The target is a PNPLA domain-containing protein from Pseudomonadota.

Target sequence: MDELMPTKQRGLILGGGGVTGLAWEIGVLHGLLGAGVPLLEADEVIGTSAGAFAGAALLDPRGIAWAYERQLTGAASEISADFPPEVIGALTSILGDYADDPEEAGRQLGAFAIDARTTDTAARMAVVRERLATAEWPSGCLRMTAIDVRTGKLHLLDRASGVDIVDAAAASGAAPGIWPVVQTSETLWIDGGSVSVSNAQLASAFARCLVISPMTMNFSGASVQSQLDAFAATRSLLITPDPASSEAIGTNPFDADRRPGAAEAGYRQGLALAGEASAIWR

Starting binder sequence: SKFALDFDFDPDDDDDEEFREKIIEAFSELMKNGGSDEEFDELFDVLRDNGRDDYVRILIAILFALQ

The two are predicted to dock like this:
């Protein structure tokens, strides 16, 4: 029985976390790389929602420092999402009712998302293009999580999926009922973090895994750390915001003014954690 | 903050569905108007004080869906 044995050497998993969580993740990656942690030796970089953008930034030929400097300016295109009570009510009911059945939760969220009124697709795609700042998959192995609305199953979209990177990033961040559902070929997608906030369960595929997650708890109340503790064959390190990073990120992700501070806190935290991260990578 | 002073619910008088509806309406209003950190923290403290950490986790995740 080999079902729990890793098949790959090094993984990097990047969780969801909004605009400020993304800034923090980019900062952490910049700090780790700046301190000499060889993150580009990862066999796969797997991003969820905000983490999909962070993964693209890491593997972009312009380098992570370029992405970090973009967070320091505070400039970004933004569009408002509409959050009527019926959307919030549906999300809380579905996630509460199906906490222990992730595929059924995914199907229920997908069915809700198909019928939900959201912002204009073209307007949302323009924001995704600007944030991603590339139209090309990198040469490294970047995979973006998304949930197929029909099956409720998690998928990893990559260069081999026949999906351009802009559509994959949009799919990974298509929060159900908030942003438009994304269609690629005959498949409809919602946000890959709709059930598991970081998808840390994917760490079991790797002998060594770094997980960077702005969020620490899943909807069920199970911690992201507990997902990693289940995999004895995987050596892992979970990086979550330290107290200074949490304060810099804040509670309100609408406040774009927090991006520079979140990125700077992430950079400092990445420098401080480089020794631990290197120990996992060896 | 103004949210804490103006938020009109009574956990001793409201049943579970009425409490849920008031929390959802308050959260929706904060999202629509761009609530401050203090206003979100007060809402989440109300939830924690009433044993609804499950709502806190879900609503925080909704906030982070703004990508």
């Amino acid at each position: 029985m080999d079902e729990l044995m890793p098949t790959k050497q090094r993984g990097l998993i990047l969780g969801g976390g909004g605009v400020t969580g993304l800034a923090w993740e980019i900062g952490v990656l910049h700090g780790l790389l700046g301190a000499g942690v060889p993150l580009l030796e990862a066999d796969e970089v797997i991003g969820t929602s905000a983490g999909a953008f962070a993964g693209a930034a890491l593997l972009d030929p312009r380098g992570i420092a370029w992405a970090y400097e973009r967070q320091l300016t505070g400039a970004a295109s933004e569009i408002s999402a509409d959050f009527p009570p019926e959307v919030i009510g549906a999300l809380t009911s579905i996630l509460g009712d199906y906490a222990d059945d992730p595929e059924e939760a995914g199907r229920q969220l997908g069915a809700f998302a198909i019928d939900a009124r959201t912002t204009d697709t073209a307007a949302r795609m323009a924001v995704v293009r600007e944030r991603l700042a590339t139209a090309e998959w990198p040469s490294g192995c970047l995979r973006m999580t998304a949930i197929d609305v029909r099956t409720g199953k998690l998928h990893l979209l990559d260069r081999a999926s026949g999906v351009d990177i802009v559509d994959a990033a949009a799919a990974s961040g298509a929060a159900p009922g908030i942003w438009p559902v994304v269609q690629t070929s005959e498949t409809l997608w919602i946000d890959g973090g709709s059930v598991s906030v970081s998808n840390a369960q994917l760490a079991s595929a790797f002998a060594r895994c770094l997980v960077i997650s702005p969020m620490t708890m899943n909807f069920s109340g199970a911690s992201v750390q507990s997902q990693l503790d289940a995999f004895a064959a995987t050596r892992s390190l979970l990086i979550t915001p330290d107290p200074a990073s949490s304060e810099a990120i804040g509670t309100n992700p609408f406040d774009a003014d927090r991006r520079p501070g979140a990125a700077e806190a992430g950079y400092r935290q990445g420098l401080a954690l480089a020794g631990e991260a290197s120990a996992i990578w060896r | 903050s103004k949210f804490a002073l103006d938020f009109d619910f009574d956990p001793d008088d409201d049943d579970d569905e009425e409490f849920r509806e008031k929390i959802i309406e308050a959260f929706s209003e904060l999202m629509k108007n761009g609530g401050s950190d203090e206003e979100f923290d007060e809402l989440f403290d109300v939830l924690r004080d009433n044993g609804r950490d499950d709502y806190v986790r879900i609503l925080i995740a909704i906030l982070f869906a703004l990508q």

All structures here are computed, and every effect on binding is judged from those predictions rather than measured.

## Trial 1: positions 40 and 66

The binder changes F to A at position 40 and L to Y at position 66. F40, in helix 2, rests on target T251 and N252, while L66, just past helix 3, contacts target F83 and F254.

Predicted binding is impaired, so the starting sequence remains the working design. The variant has no reliable placement on the target. Losing a ring at 40 or adding a bulky, polar one at 66 could each be responsible.

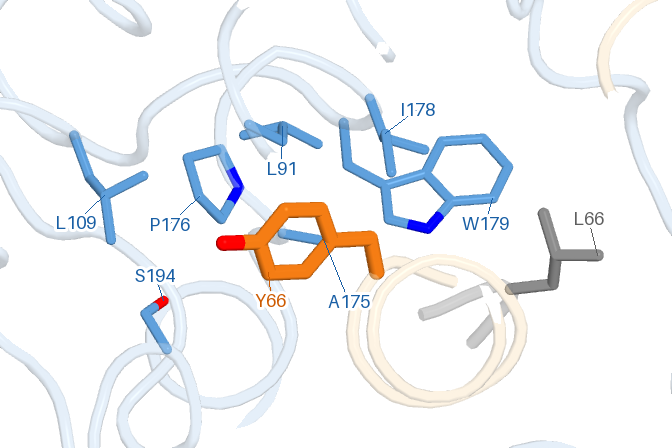
L to Y at position 66, overlaid on the starting pose near target I178 and W179, with the old side chain gray, the new one orange and target residues blue. The close-ups each come from a single predicted structure, whose polar contacts are dashed; the text counts only contacts that most of the models share.

## Trial 2: position 63

The swap is L to M at position 63, where helix 3 meets target P253.

The predicted outlook is positive, and M63 enters the working design. It still contacts P253, and binder F64 and Q67 now reach target T251 and F254, though some contacts elsewhere lapse. Flexible, unbranched methionine may let this end of the helix settle better.

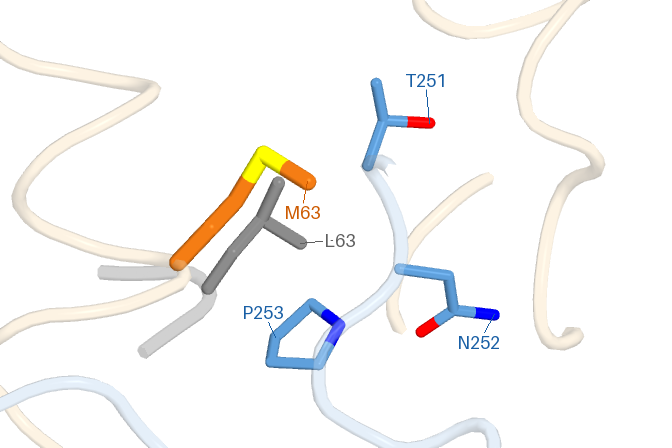
L to M at position 63, with target T251, N252 and P253.

## Trial 3: positions 27 and 37

This trial pairs F to G at position 27 with D to Q at position 37. F27, in helix 1, lies against target I88. D37, in helix 2, hydrogen-bonds to target T251 and forms a salt bridge with R258.

Predicted affinity decreases sharply relative to the working design, and no dependable complex emerges. Glycine removes hydrophobic bulk and tends to destabilize helices, while glutamine removes the charge. Both may contribute.

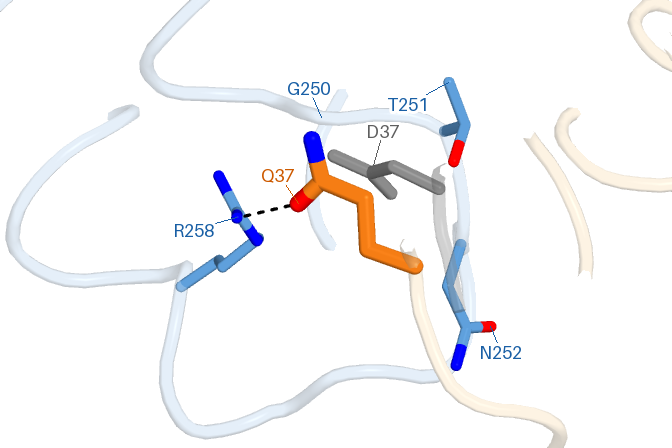
D to Q at position 37, with target T251, N252 and R258.

## Trial 4: position 60

The swap is I to V at position 60, a helix 3 residue that only grazes target M215.

Modelled affinity stands about level with that of the working design, which stays unchanged. V60 has no lasting target contact, suggesting that the lost touch matters little.

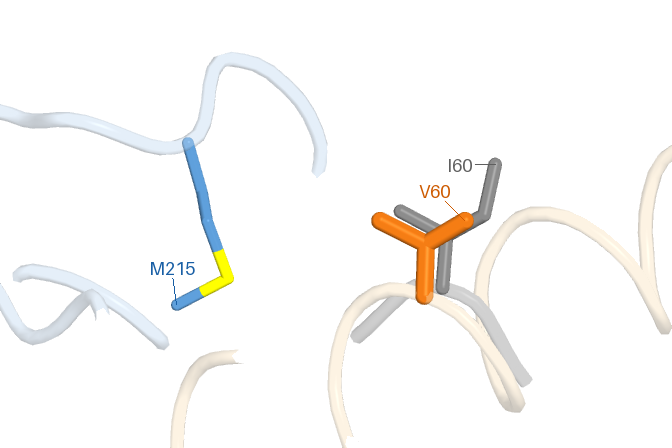
I to V at position 60, with target M215.

## Trial 5: positions 25 and 64

The swaps are E to Y at position 25 and F to Y at position 64. E25, in helix 1, contacts target P85. F64, in helix 3, nestles among target G17, M215, I249, T251 and P253, with backbone hydrogen bonds to G17 and G18.

The computed verdict is essentially unchanged binding, and neither swap is kept. Y25 only brushes P85. Y64 retains G17, M215 and P253 but loses the backbone bonds, which new helix 2 contacts with target T251 and N252 may offset.

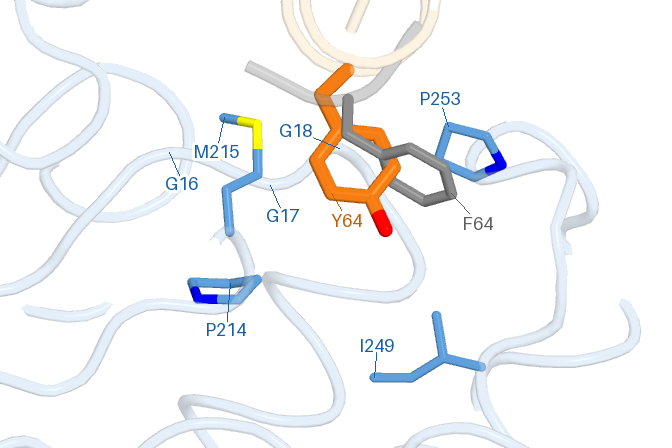
F to Y at position 64, with target G17, M215 and P253.

## Trial 6: positions 20 and 62

Here the binder takes R to N at position 20 and I to V at position 62. R20, in helix 1, hydrogen-bonds to target T92, S93 and the G89 backbone. I62, in helix 3, contacts target L91.

Predicted affinity goes down, and both swaps are dropped. N20 makes no consistent contact, and V62 touches target F83 in place of L91. Shortening either side chain could loosen the fit.

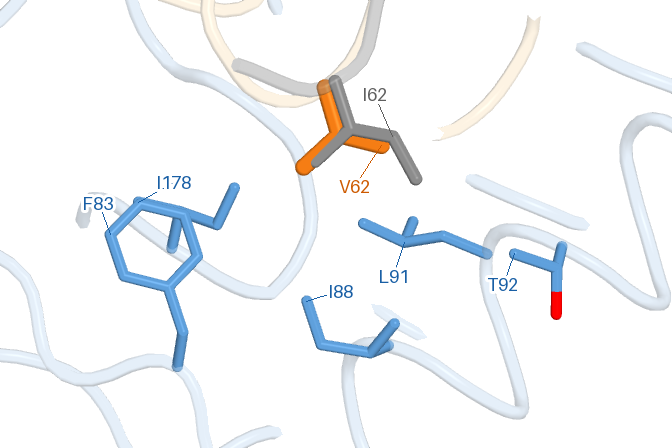
I to V at position 62, with target F83 and L91.

## Trial 7: positions 31 and 64

The swaps are M to F at position 31 and F to G at position 64. M31, in helix 1, sits against target F83 and F254, and F64 occupies the site by target G17 and M215.

Modelled binding is impaired, so the working design stands. F31 keeps the same partners, while G64 retains only the backbone bonds to G17 and G18. Glycine's missing side chain and poor helix propensity are plausible causes, though F31 may share the cost.

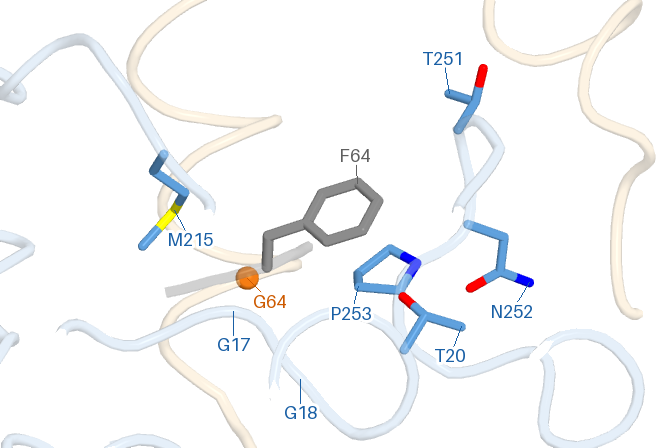
F to G at position 64, with target G17, G18 and M215.

## Trial 8: position 59

The swap is L to V at position 59, in helix 3, which makes only glancing contact with target I88 and T92.

The predicted outlook is strongly negative, and L59 stays. The variant cannot be placed on the target with confidence. Such light contacts do not explain the loss, so leucine may instead support the binder's own fold.

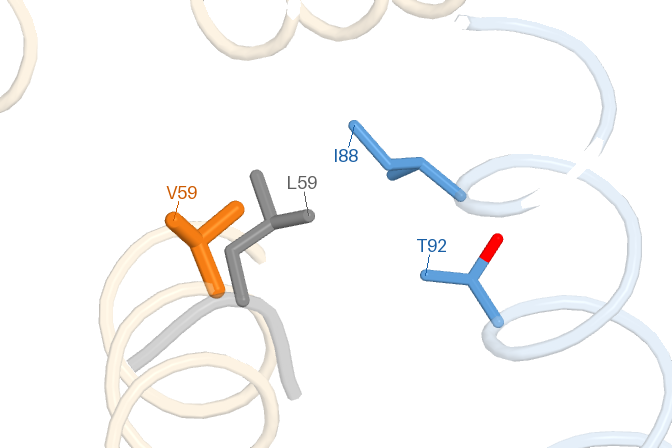
L to V at position 59, with target I88 and T92.

## Trial 9: positions 37 and 64

This trial combines D to S at position 37 with F to S at position 64. D37 engages target T251 and R258, and F64 contacts the group around target G17 and M215.

Computed affinity decreases against the working design, and neither swap is kept. S37 hydrogen-bonds to the backbone of target T251 and N252 but cannot form the salt bridge. S64 keeps G17, G18 and M215 but loses I249, T251 and P253. The missing charge, or a polar group in largely nonpolar surroundings at 64, may be the cost.

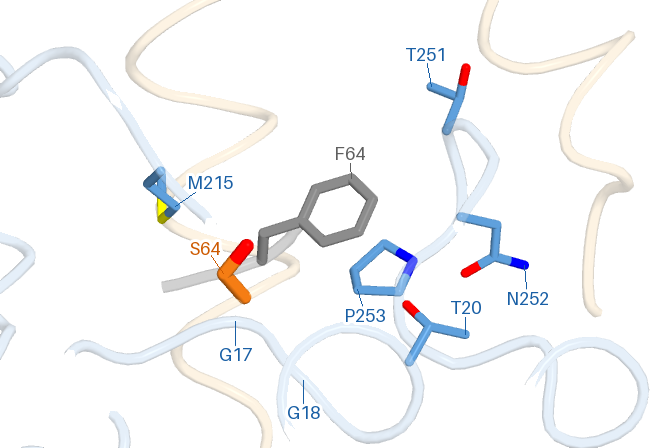
F to S at position 64, with target G17, M215 and P253.

## Trial 10: positions 37 and 65

The swaps are D to I at position 37 and A to G at position 65. D37 bonds to target T251 and R258. A65, ending helix 3, lightly touches target S49, D191, V197 and M215.

Predicted affinity stands below that of the working design, so both are discarded. I37 rests on T251 without hydrogen bonds or a salt bridge, and G65 remains loosely engaged. Lost polar bonds and a floppier helix end are both plausible explanations.

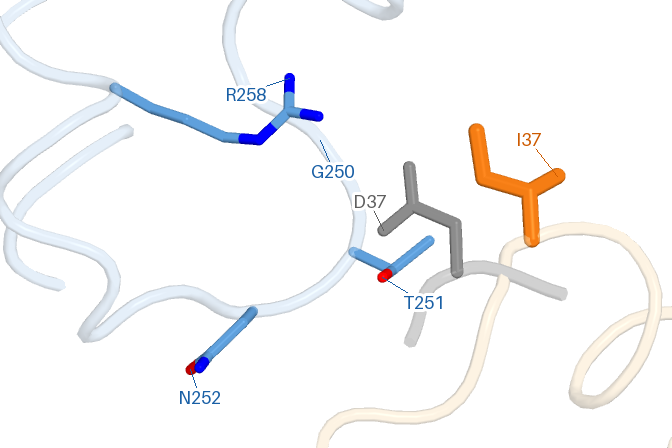
D to I at position 37, with target T251 and R258.

## Trial 11: positions 20 and 67

The binder changes R to Q at position 20 and Q to F at position 67. R20 hydrogen-bonds to target G89, T92 and S93, and the terminal Q67 contacts target G18 and F254.

The modelled verdict is little change in binding, and the working design stays. Q20 loses those bonds, and F67 only skims target G18, S49, W179 and F254. The bonds from R20 thus look dispensable, hinting that V62 was the costlier swap in trial 6.

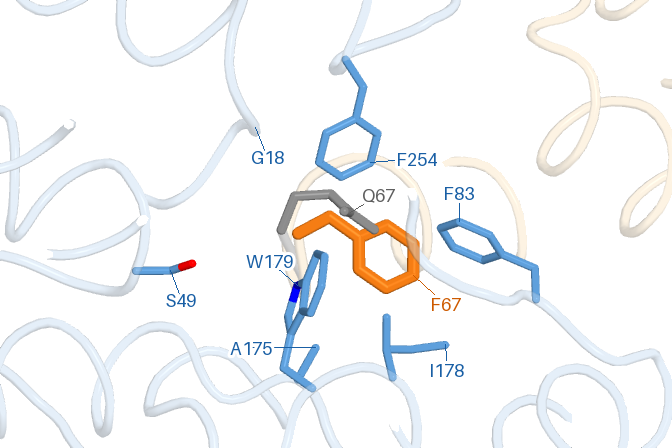
Q to F at position 67, with target G18, W179 and F254.

## Trial 12: positions 37 and 41

The swaps, both in helix 2, are D to E at position 37 and D to S at position 41. D37 bonds to target T251 and R258, while D41 just brushes T251.

Predicted affinity stays about the same, and neither swap is adopted. E37 loses T251 but keeps the salt bridge, and S41 makes no lasting contact. Among the replacements at 37 so far, only this acidic one holds level. That suggests the charge matters, although each came with another swap.

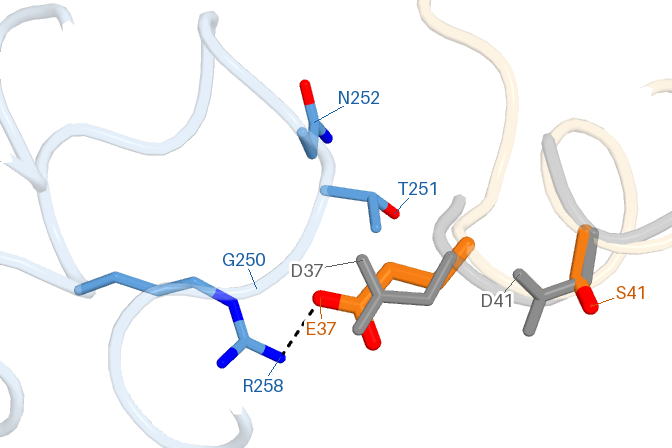
D to E at position 37 and D to S at position 41, with target T251 and R258.

## Trial 13: position 59

The swap is L to Q at position 59, at the fringe of target I88 and T92.

Predicted binding is severely impaired, and L59 is retained. Again no reliable complex forms. With both smaller valine and polar glutamine faring badly, the fold may depend on leucine's size and hydrophobicity.

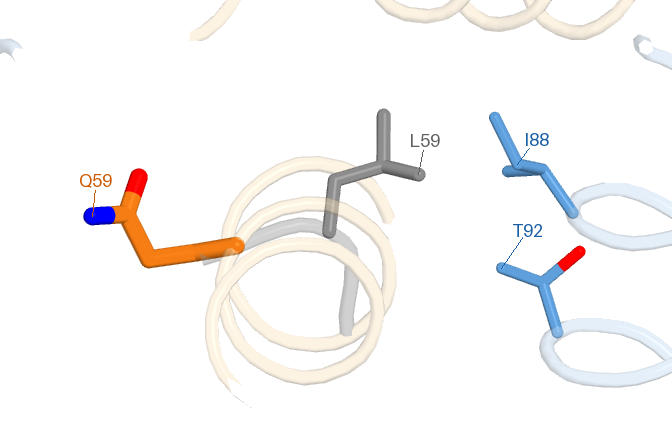
L to Q at position 59, with target I88 and T92.

## Trial 14: positions 32 and 65

The swaps are K to Q at position 32 and A to M at position 65. K32, in helix 1, has no stable target partner, and A65 sits loosely near target S49, D191, V197 and M215.

The computed outlook is positive, and both join the working design. Q32 hydrogen-bonds to the backbone of target A81 and F83. M65 reaches target A175, P176, D191 and S194, apparently filling space that alanine leaves empty. Either or both may account for the gain.

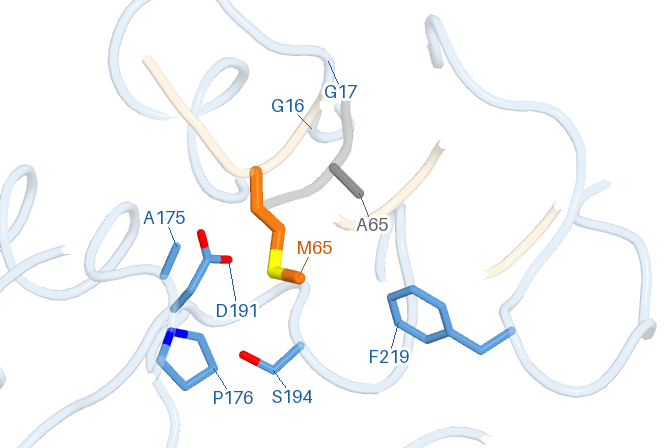
A to M at position 65, with target A175, P176, D191 and S194.

## Trial 15: positions 64 and 66

The swaps are F to A at position 64 and L to I at position 66. F64 contacts target G17, M215, I249 and P253 and bonds to the G18 backbone. L66 lies against target F83, I178 and F254.

Predicted affinity increases over the working design, and both are carried forward. A64 keeps only M215, while I66 retains leucine's partners. Binder Q67 gains contact with target S49 and a backbone hydrogen bond to W179. Unlike glycine or serine, alanine favors a helix, and its small size may let the binder's tail reseat. The gain could also come from I66.

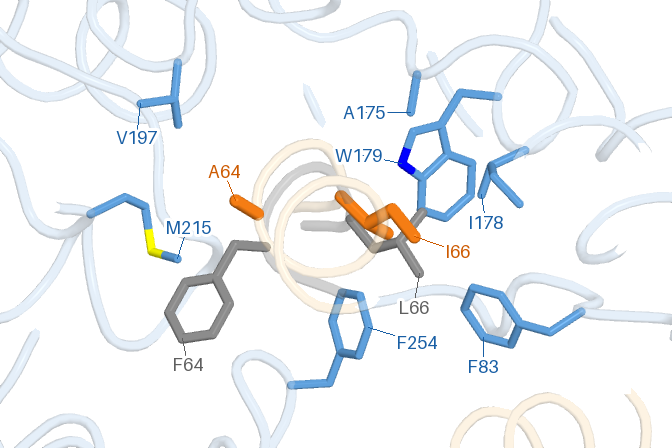
F to A at position 64 and L to I at position 66, with target F83, I178, M215 and F254.

## What the predictions favor

The best design carries Q32, M63, A64, M65 and I66. It is predicted to bind far better than the start, with a confidently modelled interface.

Final binder sequence: SKFALDFDFDPDDDDDEEFREKIIEAFSELMQNGGSDEEFDELFDVLRDNGRDDYVRILIAIMAMIQ

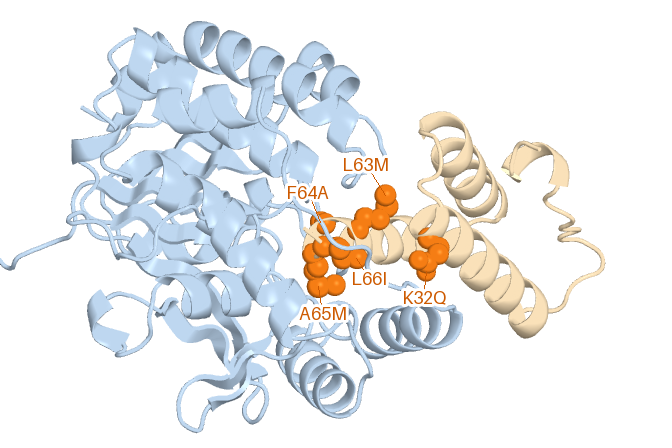
The final complex, with the target pale blue, the binder pale orange and side chains that differ from the start as orange spheres.

The predictions favor hydrophobic cover for the target surface around F83, P85, I88, L91, T92 and F254, supplied by binder I24, F27, M31, I58, I62 and I66. Methionine suits position 63, against target P253, and position 65, by P176 and S194. Position 64 needs no ring when alanine is paired with I66.

The favored polar contacts are an acid at binder position 37 facing target R258, Q32 bonding to the backbone of target A81 and F83, and Q67 reaching target S49, R124, R131 and W179. Binder positions 20, 25, 41, 60 and 67 appear to tolerate some change.

The clearest thing to avoid is replacing binder L59, despite its slight contact with the target. Paired swaps also argue, less firmly, against glycine in the helices, serine at 64, a neutral residue at 37, valine at 62, and alanine at 40 combined with tyrosine at 66.